Scientist: The target is a Cupin 2 conserved barrel domain-containing protein from the Parcubacteria group, possibly a single domain of it: MESKEQKIEELKQKGYDPVYVWDAEPNEEDPDHTHPFDTHLIILGGEIEIRMENKSIILQSGNVIDILREKVHYGKAGIQGCRYIVAEKH

The starting minibinder is: DREIAYEQLLYLYFYADYGPKGKKFAEMKIRRILKRLIRKGADKEFFRDLLEPIVEKMPGVKDDVEEFLSN

Co-folded model of the target and the binder:
């Protein structure tokens, strides 16, 4: 079983920078947006809906998703919020 | 967890440097975090040193920061 800190360090060793934790509020909603960097998300707790290209997926603890740079995506945390690791590759 | 909230605010401080869209996105998220901190009765002194530079860079959140620091 790998700790949050071990996961973060492993991602930094793979070339992600920064690597951090995000606490999303219950029902926190980000409308469609993009980032100028690749993003790797690891869900630690709660759940979050991610929608890309008109496809939605609900992610829960242990789930992983990659969002490539400039890919339009929407996010909405569940009713309990969502805590996840964010790893950026610039 | 106040340490996570502090790091979220620090990240957004730098995210604002991506330009006007980055600043707008950061301001939206900062307002949400401040509302959470008020609701939870968070220790305002823990955040004060970071919130002053935040207001300087993003004057649009000044009222939200002042509300938090006045509690």
């Amino acid at each position: 079983m790998e700790s949050k800190e071990q996961k973060i360090e492993e991602l930094k060793q793979k070339g992600y920078d920064p690597v951090y934790v995000w606490d999303a509020e219950p029902n926190e909603e980000d409308p469609d947006h993009t980032h100028p960097f690749d993003t790797h998300l690891i869900i630690l707790g709660g759940e979050i809906e991610i929608r890309m290209e008109n496809k939605s997926i609900i992610l829960q603890s242990g789930n992983v998703i990659d969002i490539l740079r400039e890919k339009v995506h929407y996010g909405k945390a569940g009713i309990q919020g969502c805590r996840y690791i964010v790893a950026e590759k610039h | 967890d106040r340490e996570i909230a502090y790091e979220q605010l620090l990240y957004l401080y730098f995210y604002a440097d991506y330009g006007p869209k980055g600043k707008k996105f950061a301001e939206m998220k900062i307002r949400r975090i401040l509302k959470r901190l008020i609701r939870k009765g968070a220790d305002k002194e823990f955040f004060r040193d970071l919130l002053e530079p935040i207001v300087e860079k993003m004057p649009g959140v000044k009222d939200d920061v002042e509300e938090f620091l006045s509690n």

Colleague: Every structure and outcome here comes from prediction rather than measurement, and real binding may differ.

Scientist: What happens with threonine in place of the binder's Arg32, in the second helix?

Colleague: The variant ranks better and becomes the running best. Arg32 forms salt bridges with the target's Glu28 and Asp30 and a hydrogen bond to the backbone of Glu29. Threonine gives those up and simply rests against Glu25 and Glu28. The contacts don't explain the gain, but the arginine appears dispensable.

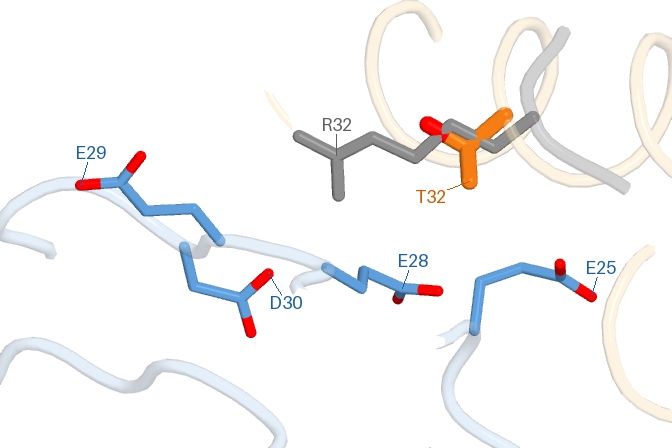
Threonine in place of binder Arg32 near target Glu25, Glu28, Glu29 and Asp30, with the old side chain gray, the new one orange and target residues blue. Dashes in these pictures mark polar contacts in a single prediction; the description keeps to bonds found in a majority of the models.

Scientist: And glutamate in place of Tyr18, in the first helix?

Colleague: It ranks about the same, so the running best stands. The tyrosine ring lies against the target's Pro36 and Phe37, whereas glutamate only grazes Pro36. Binder Phe25 and Met28 also lose contact with target His33 and Pro31, respectively. This edge of the interface seems to tolerate looser packing.

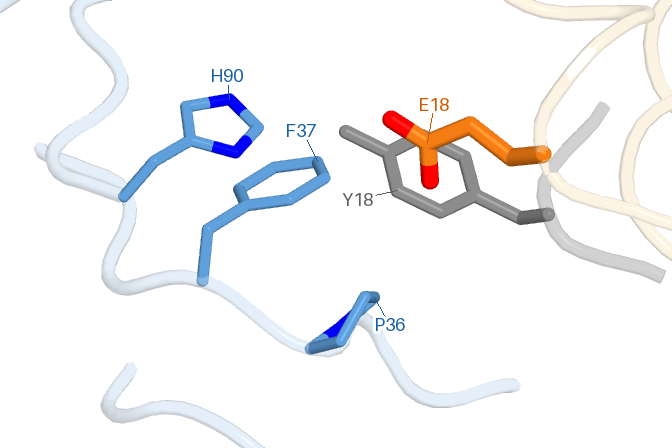
Glutamate in place of binder Tyr18, with target Pro36, Phe37 and His90.

Scientist: Suppose we combine phenylalanine in place of Tyr11 with histidine in place of Arg36.

Colleague: That is predicted to destabilize the complex greatly, leaving no reliable binding arrangement. Phenylalanine lacks the hydroxyl that Tyr11, in the first helix, uses to hydrogen-bond with the target's Tyr20 and Glu88. Histidine, shorter and mostly neutral, is a poor stand-in for Arg36, which reaches from the second helix to target Glu25 and the Asp23 backbone. Either substitution could be responsible.

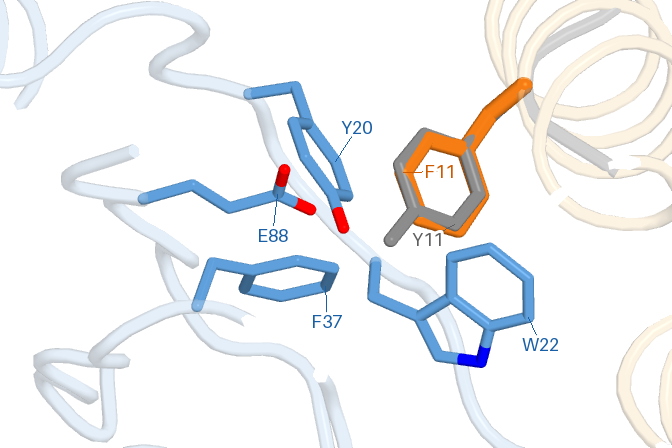
Phenylalanine in place of binder Tyr11, laid onto the earlier design's pose, with target Tyr20, Trp22, Phe37 and Glu88.

Scientist: What about glutamate in place of Lys23?

Colleague: Predicted binding is essentially unchanged, and lysine stays. Neither side chain makes lasting contact with the target from this spot in the second helix, which probably explains why reversing the charge matters so little.

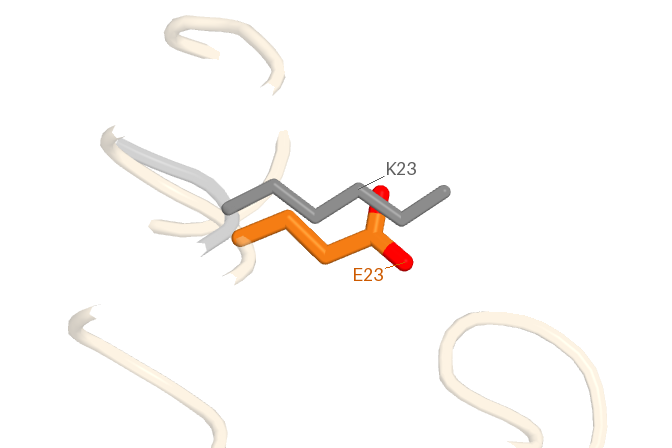
Glutamate in place of binder Lys23, with no target residue close enough to be drawn.

Scientist: How does alanine in place of Gly22 do alongside leucine in place of Phe25?

Colleague: This variant is a better predicted binder, and both substitutions carry forward. Both sit in the second helix. Phe25 lies against the target's Asp30 and His33, and the smaller leucine keeps only His33. Position 22 has no steady target contact either way, though alanine generally favors a helix more than glycine does. A steadier helix or an easier fit might help, but neither substitution can be credited alone.

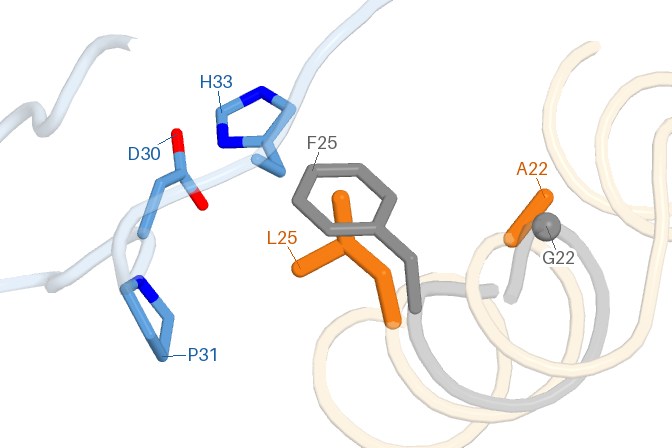
Leucine in place of binder Phe25 and alanine in place of Gly22, with target Asp30, Pro31 and His33.

Scientist: What does tyrosine in place of Lys29 do?

Colleague: It is predicted to bind far worse, and its placement on the target becomes uncertain. From the second helix, Lys29 lays its carbon chain against the target's Trp22 and forms salt bridges with Glu28 and Asp30. A bulky, neutral ring cannot supply that charge, so this site probably wants a slender, positive side chain.

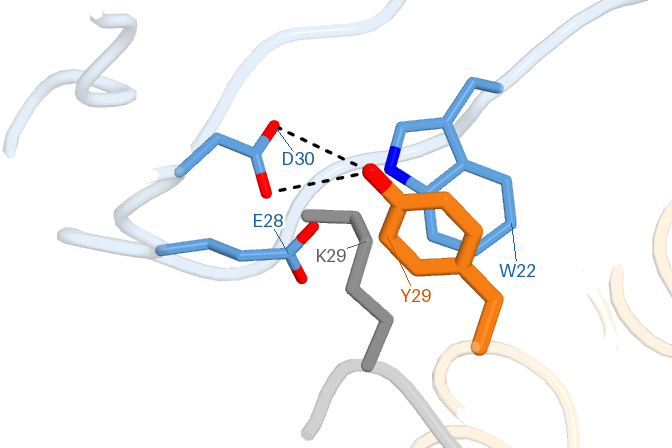
Tyrosine in place of binder Lys29, with target Trp22, Glu28 and Asp30.

Scientist: And leucine in place of Arg36?

Colleague: The variant ranks far worse, with no trustworthy model of the complex. Arg36 lies along the target's Glu25, pairs with its charge and hydrogen-bonds to the Asp23 backbone. Leucine can make neither polar interaction. This suggests the arginine is important, and that losing it could have been enough to sink the earlier variant containing histidine.

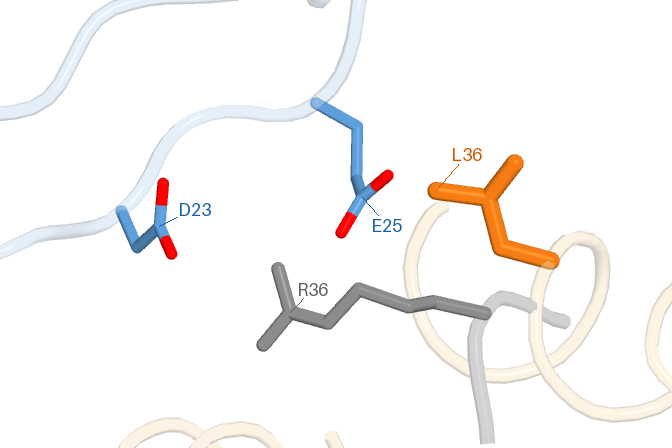
Leucine in place of binder Arg36, with target Asp23 and Glu25.

Scientist: How about isoleucine in place of Gln8, in the first helix?

Colleague: That makes a much poorer predicted binder, without a dependable position on the target. Gln8 nestles against the target's Trp22 and Asp23 and hydrogen-bonds to the Asp23 backbone. Isoleucine has no amide to offer, and its branched shape may fit badly. The exposed backbone of this target strand seems to need polar partners.

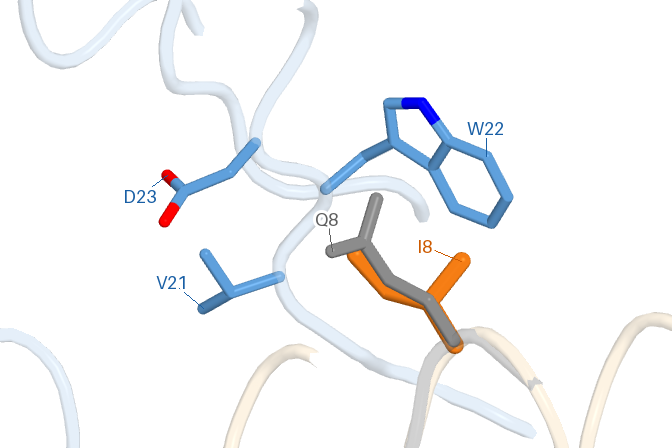
Isoleucine in place of binder Gln8, laid onto the earlier design's pose, with target Val21, Trp22 and Asp23.

Scientist: Take threonine in place of Asp1 together with tyrosine in place of Leu12.

Colleague: The pair is predicted to bind much worse, and no convincing arrangement emerges. Asp1, at the binder's tip, only brushes the target's Asp23, while Leu12, in the first helix, sits against Trp22. Crowding by the larger tyrosine is the likelier cause, although this variant cannot separate the two substitutions.

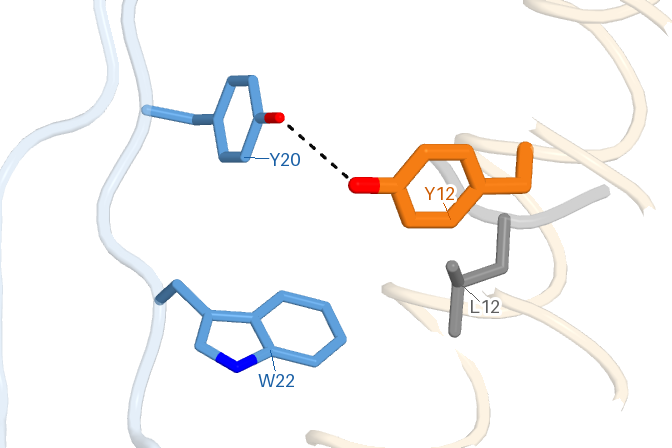
Tyrosine in place of binder Leu12, with target Tyr20 and Trp22.

Scientist: What happens with valine in place of Ile4?

Colleague: It ranks worse, so isoleucine stays. Both residues lean on the target's Asp23 from early in the first helix. Valine is a carbon shorter and may fill the space less well, but the contacts show no clear cause.

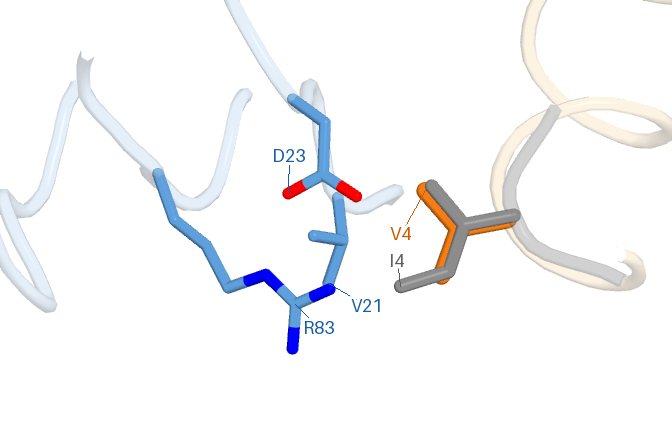
Valine in place of binder Ile4, with target Val21, Asp23 and Arg83.

Scientist: And arginine in place of Tyr11?

Colleague: This is predicted to stabilize the complex greatly, and it becomes the running best. The tyrosine's hydrogen bonds to the target's Tyr20 and Glu88 disappear, and arginine lies against Pro18 and Tyr20 instead. Elsewhere, binder Glu7 now meets target Tyr20, Tyr15 hydrogen-bonds to the backbone of target Thr34, and Tyr18 to target His90. No salt bridge appears for the arginine, so the benefit may come from a flexible side chain letting the whole first helix settle more closely.

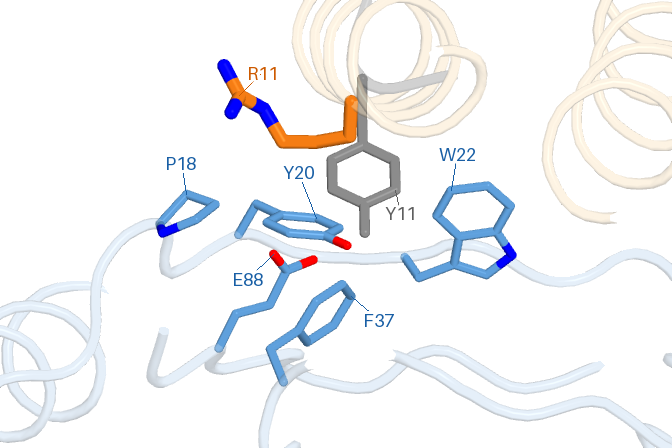
Arginine in place of binder Tyr11, with target Pro18, Tyr20, Trp22, Phe37 and Glu88.

Scientist: What about valine in place of Tyr15, a turn further along?

Colleague: Valine makes this a far poorer predicted binder. Tyr15 rests its ring against the target's His35 and Phe37 and hydrogen-bonds to His35 and the Thr34 backbone. Valine keeps no steady hold on that loop. Binder Tyr18 also loses target Pro36 and His90, and Leu25 loses His33, suggesting that Tyr15 anchors this end of the interface.

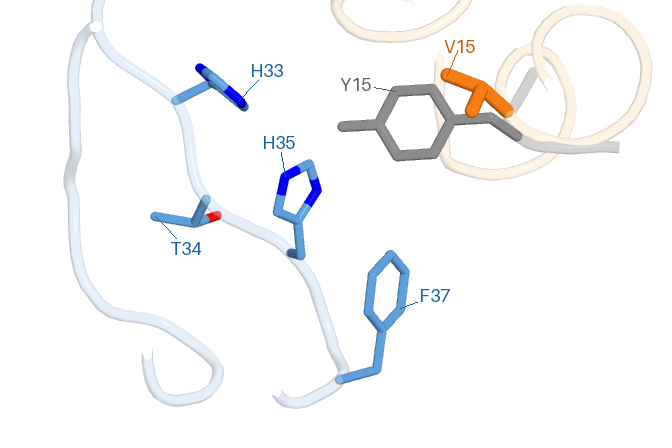
Valine in place of binder Tyr15, with target His33, Thr34, His35 and Phe37.

Scientist: How does glutamine in place of Ile33 fare?

Colleague: It is predicted to bind worse. Ile33, in the second helix, only skims the target's Trp22, and glutamine has no persistent contact. Binder Lys29 gains packing against target Asp30, but Tyr15 loses its His35 hydrogen bond and Phe37 contact, and Tyr18 its bond to His90. The hydrophobic isoleucine may help hold the binder's helices in the arrangement those contacts need.

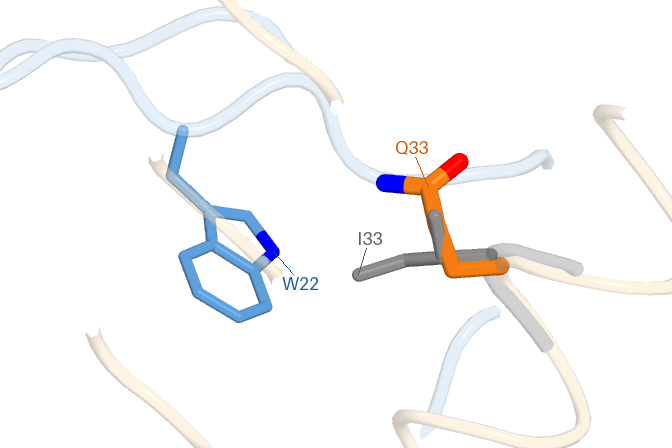
Glutamine in place of binder Ile33, with target Trp22.

Scientist: Suppose we pair glutamate in place of Ile4 with leucine in place of Tyr15.

Colleague: That variant ranks far worse. Ile4 now touches the target's Val21 and Asp23. Glutamate keeps Val21 and forms salt bridges with the target's Lys4 and Arg83, but brings its negative charge close to Asp23. Leucine at 15, like valine, fails to engage the target loop, and binder Tyr18 and Leu25 again lose His90 and His33. Losing the tyrosine could account for the drop, so the glutamate's own effect is unclear.

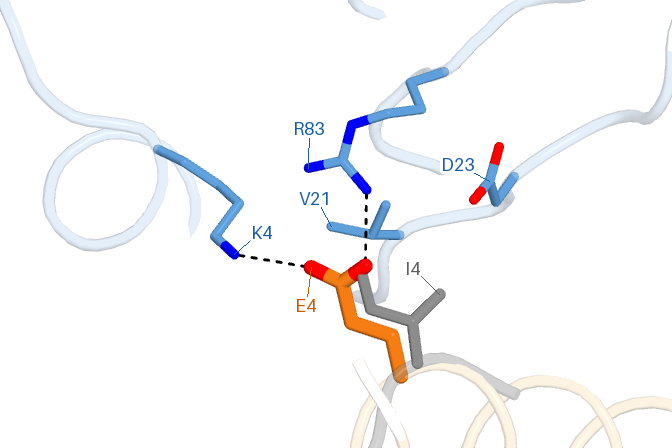
Glutamate in place of binder Ile4, with target Lys4, Val21, Asp23 and Arg83.

Scientist: And tryptophan in place of Arg39?

Colleague: It is predicted to destabilize the complex. Arg39, late in the second helix, forms a salt bridge with the target's Glu25, while tryptophan finds no lasting partner. Charge seems more useful than bulk beside this acidic loop.

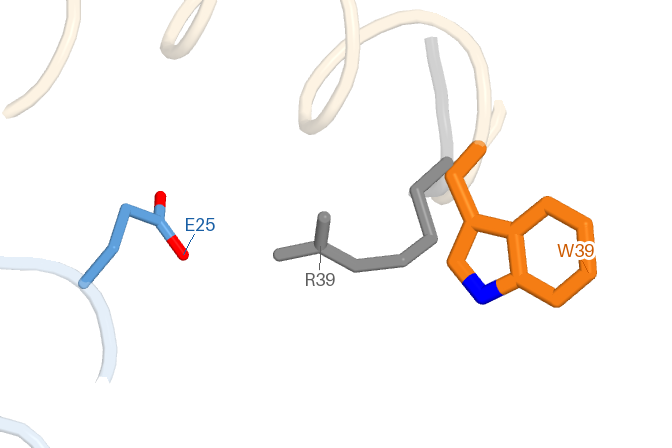
Tryptophan in place of binder Arg39, with target Glu25.

Scientist: What about glutamine in place of Arg11, along with arginine in place of Thr32?

Colleague: The variant ranks about level with the running best and is not adopted. Glutamine preserves the packing on the target's Pro18 and Tyr20, hinting that position 11 need not be positive. Arg32 trades threonine's contact with target Glu25 for its original links to Glu28, Glu29 and Asp30, but binder Lys29 loses its salt bridge to Glu28. The two basic residues may compete, and the substitutions' effects could also offset each other.

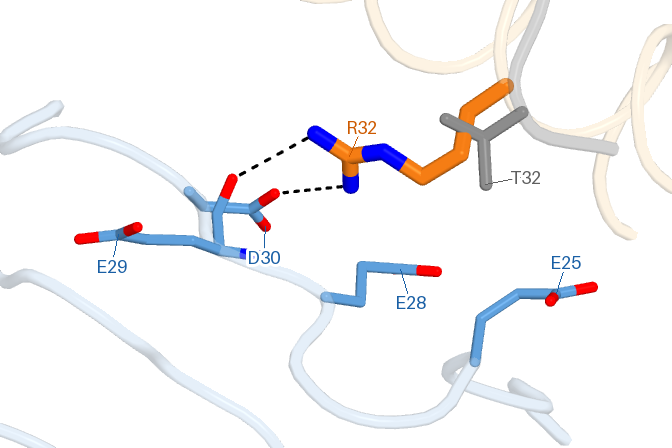
Arginine in place of binder Thr32, with target Glu25, Glu28, Glu29 and Asp30.

Scientist: Which design comes out best overall?

Colleague: The one carrying Arg11, Ala22, Leu25 and Thr32. It is predicted to bind far better than the starting design, with a confidently modelled interface. Its sequence is: DREIAYEQLLRLYFYADYGPKAKKLAEMKIRTILKRLIRKGADKEFFRDLLEPIVEKMPGVKDDVEEFLSN

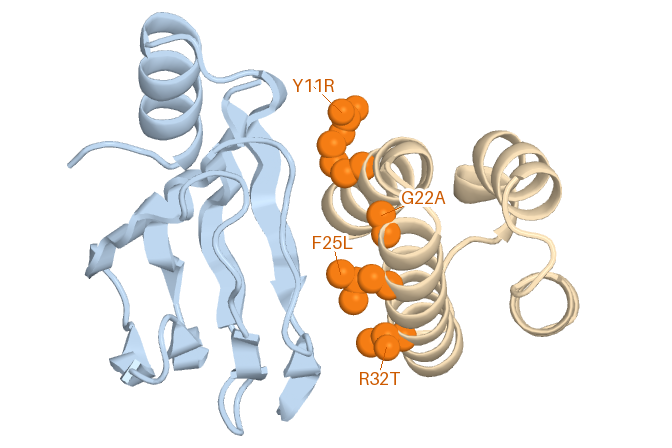
The whole final complex, with the target pale blue, the binder pale orange and side chains that differ from the start as orange spheres.

Scientist: So what does this target want from a binder?

Colleague: The predictions favor two helices meeting the strand around the target's Trp22 and the neighboring loops. On the binder's first helix, they favor isoleucine at 4, a hydrogen-bonding glutamine at 8 for the target's Asp23 backbone, and a long, flexible residue such as arginine at 11 against Pro18 and Tyr20. Leucine at 12 probably suits Trp22, and tyrosine at 15 grips the loop around His35.

On the second helix, they favor positive side chains at 29, 36 and 39, facing the target's Glu28, Asp30 and Glu25, and a hydrophobic residue at 33. Alanine at 22 and leucine at 25 are favored as a pair. Threonine suffices at 32, where extra salt bridges bring no evident gain, and positions 18 and 23 appear tolerant. The main things to avoid are nonpolar replacements at 8 and 36, aliphatic ones at 15, and bulky rings at 29, 39 and probably 12.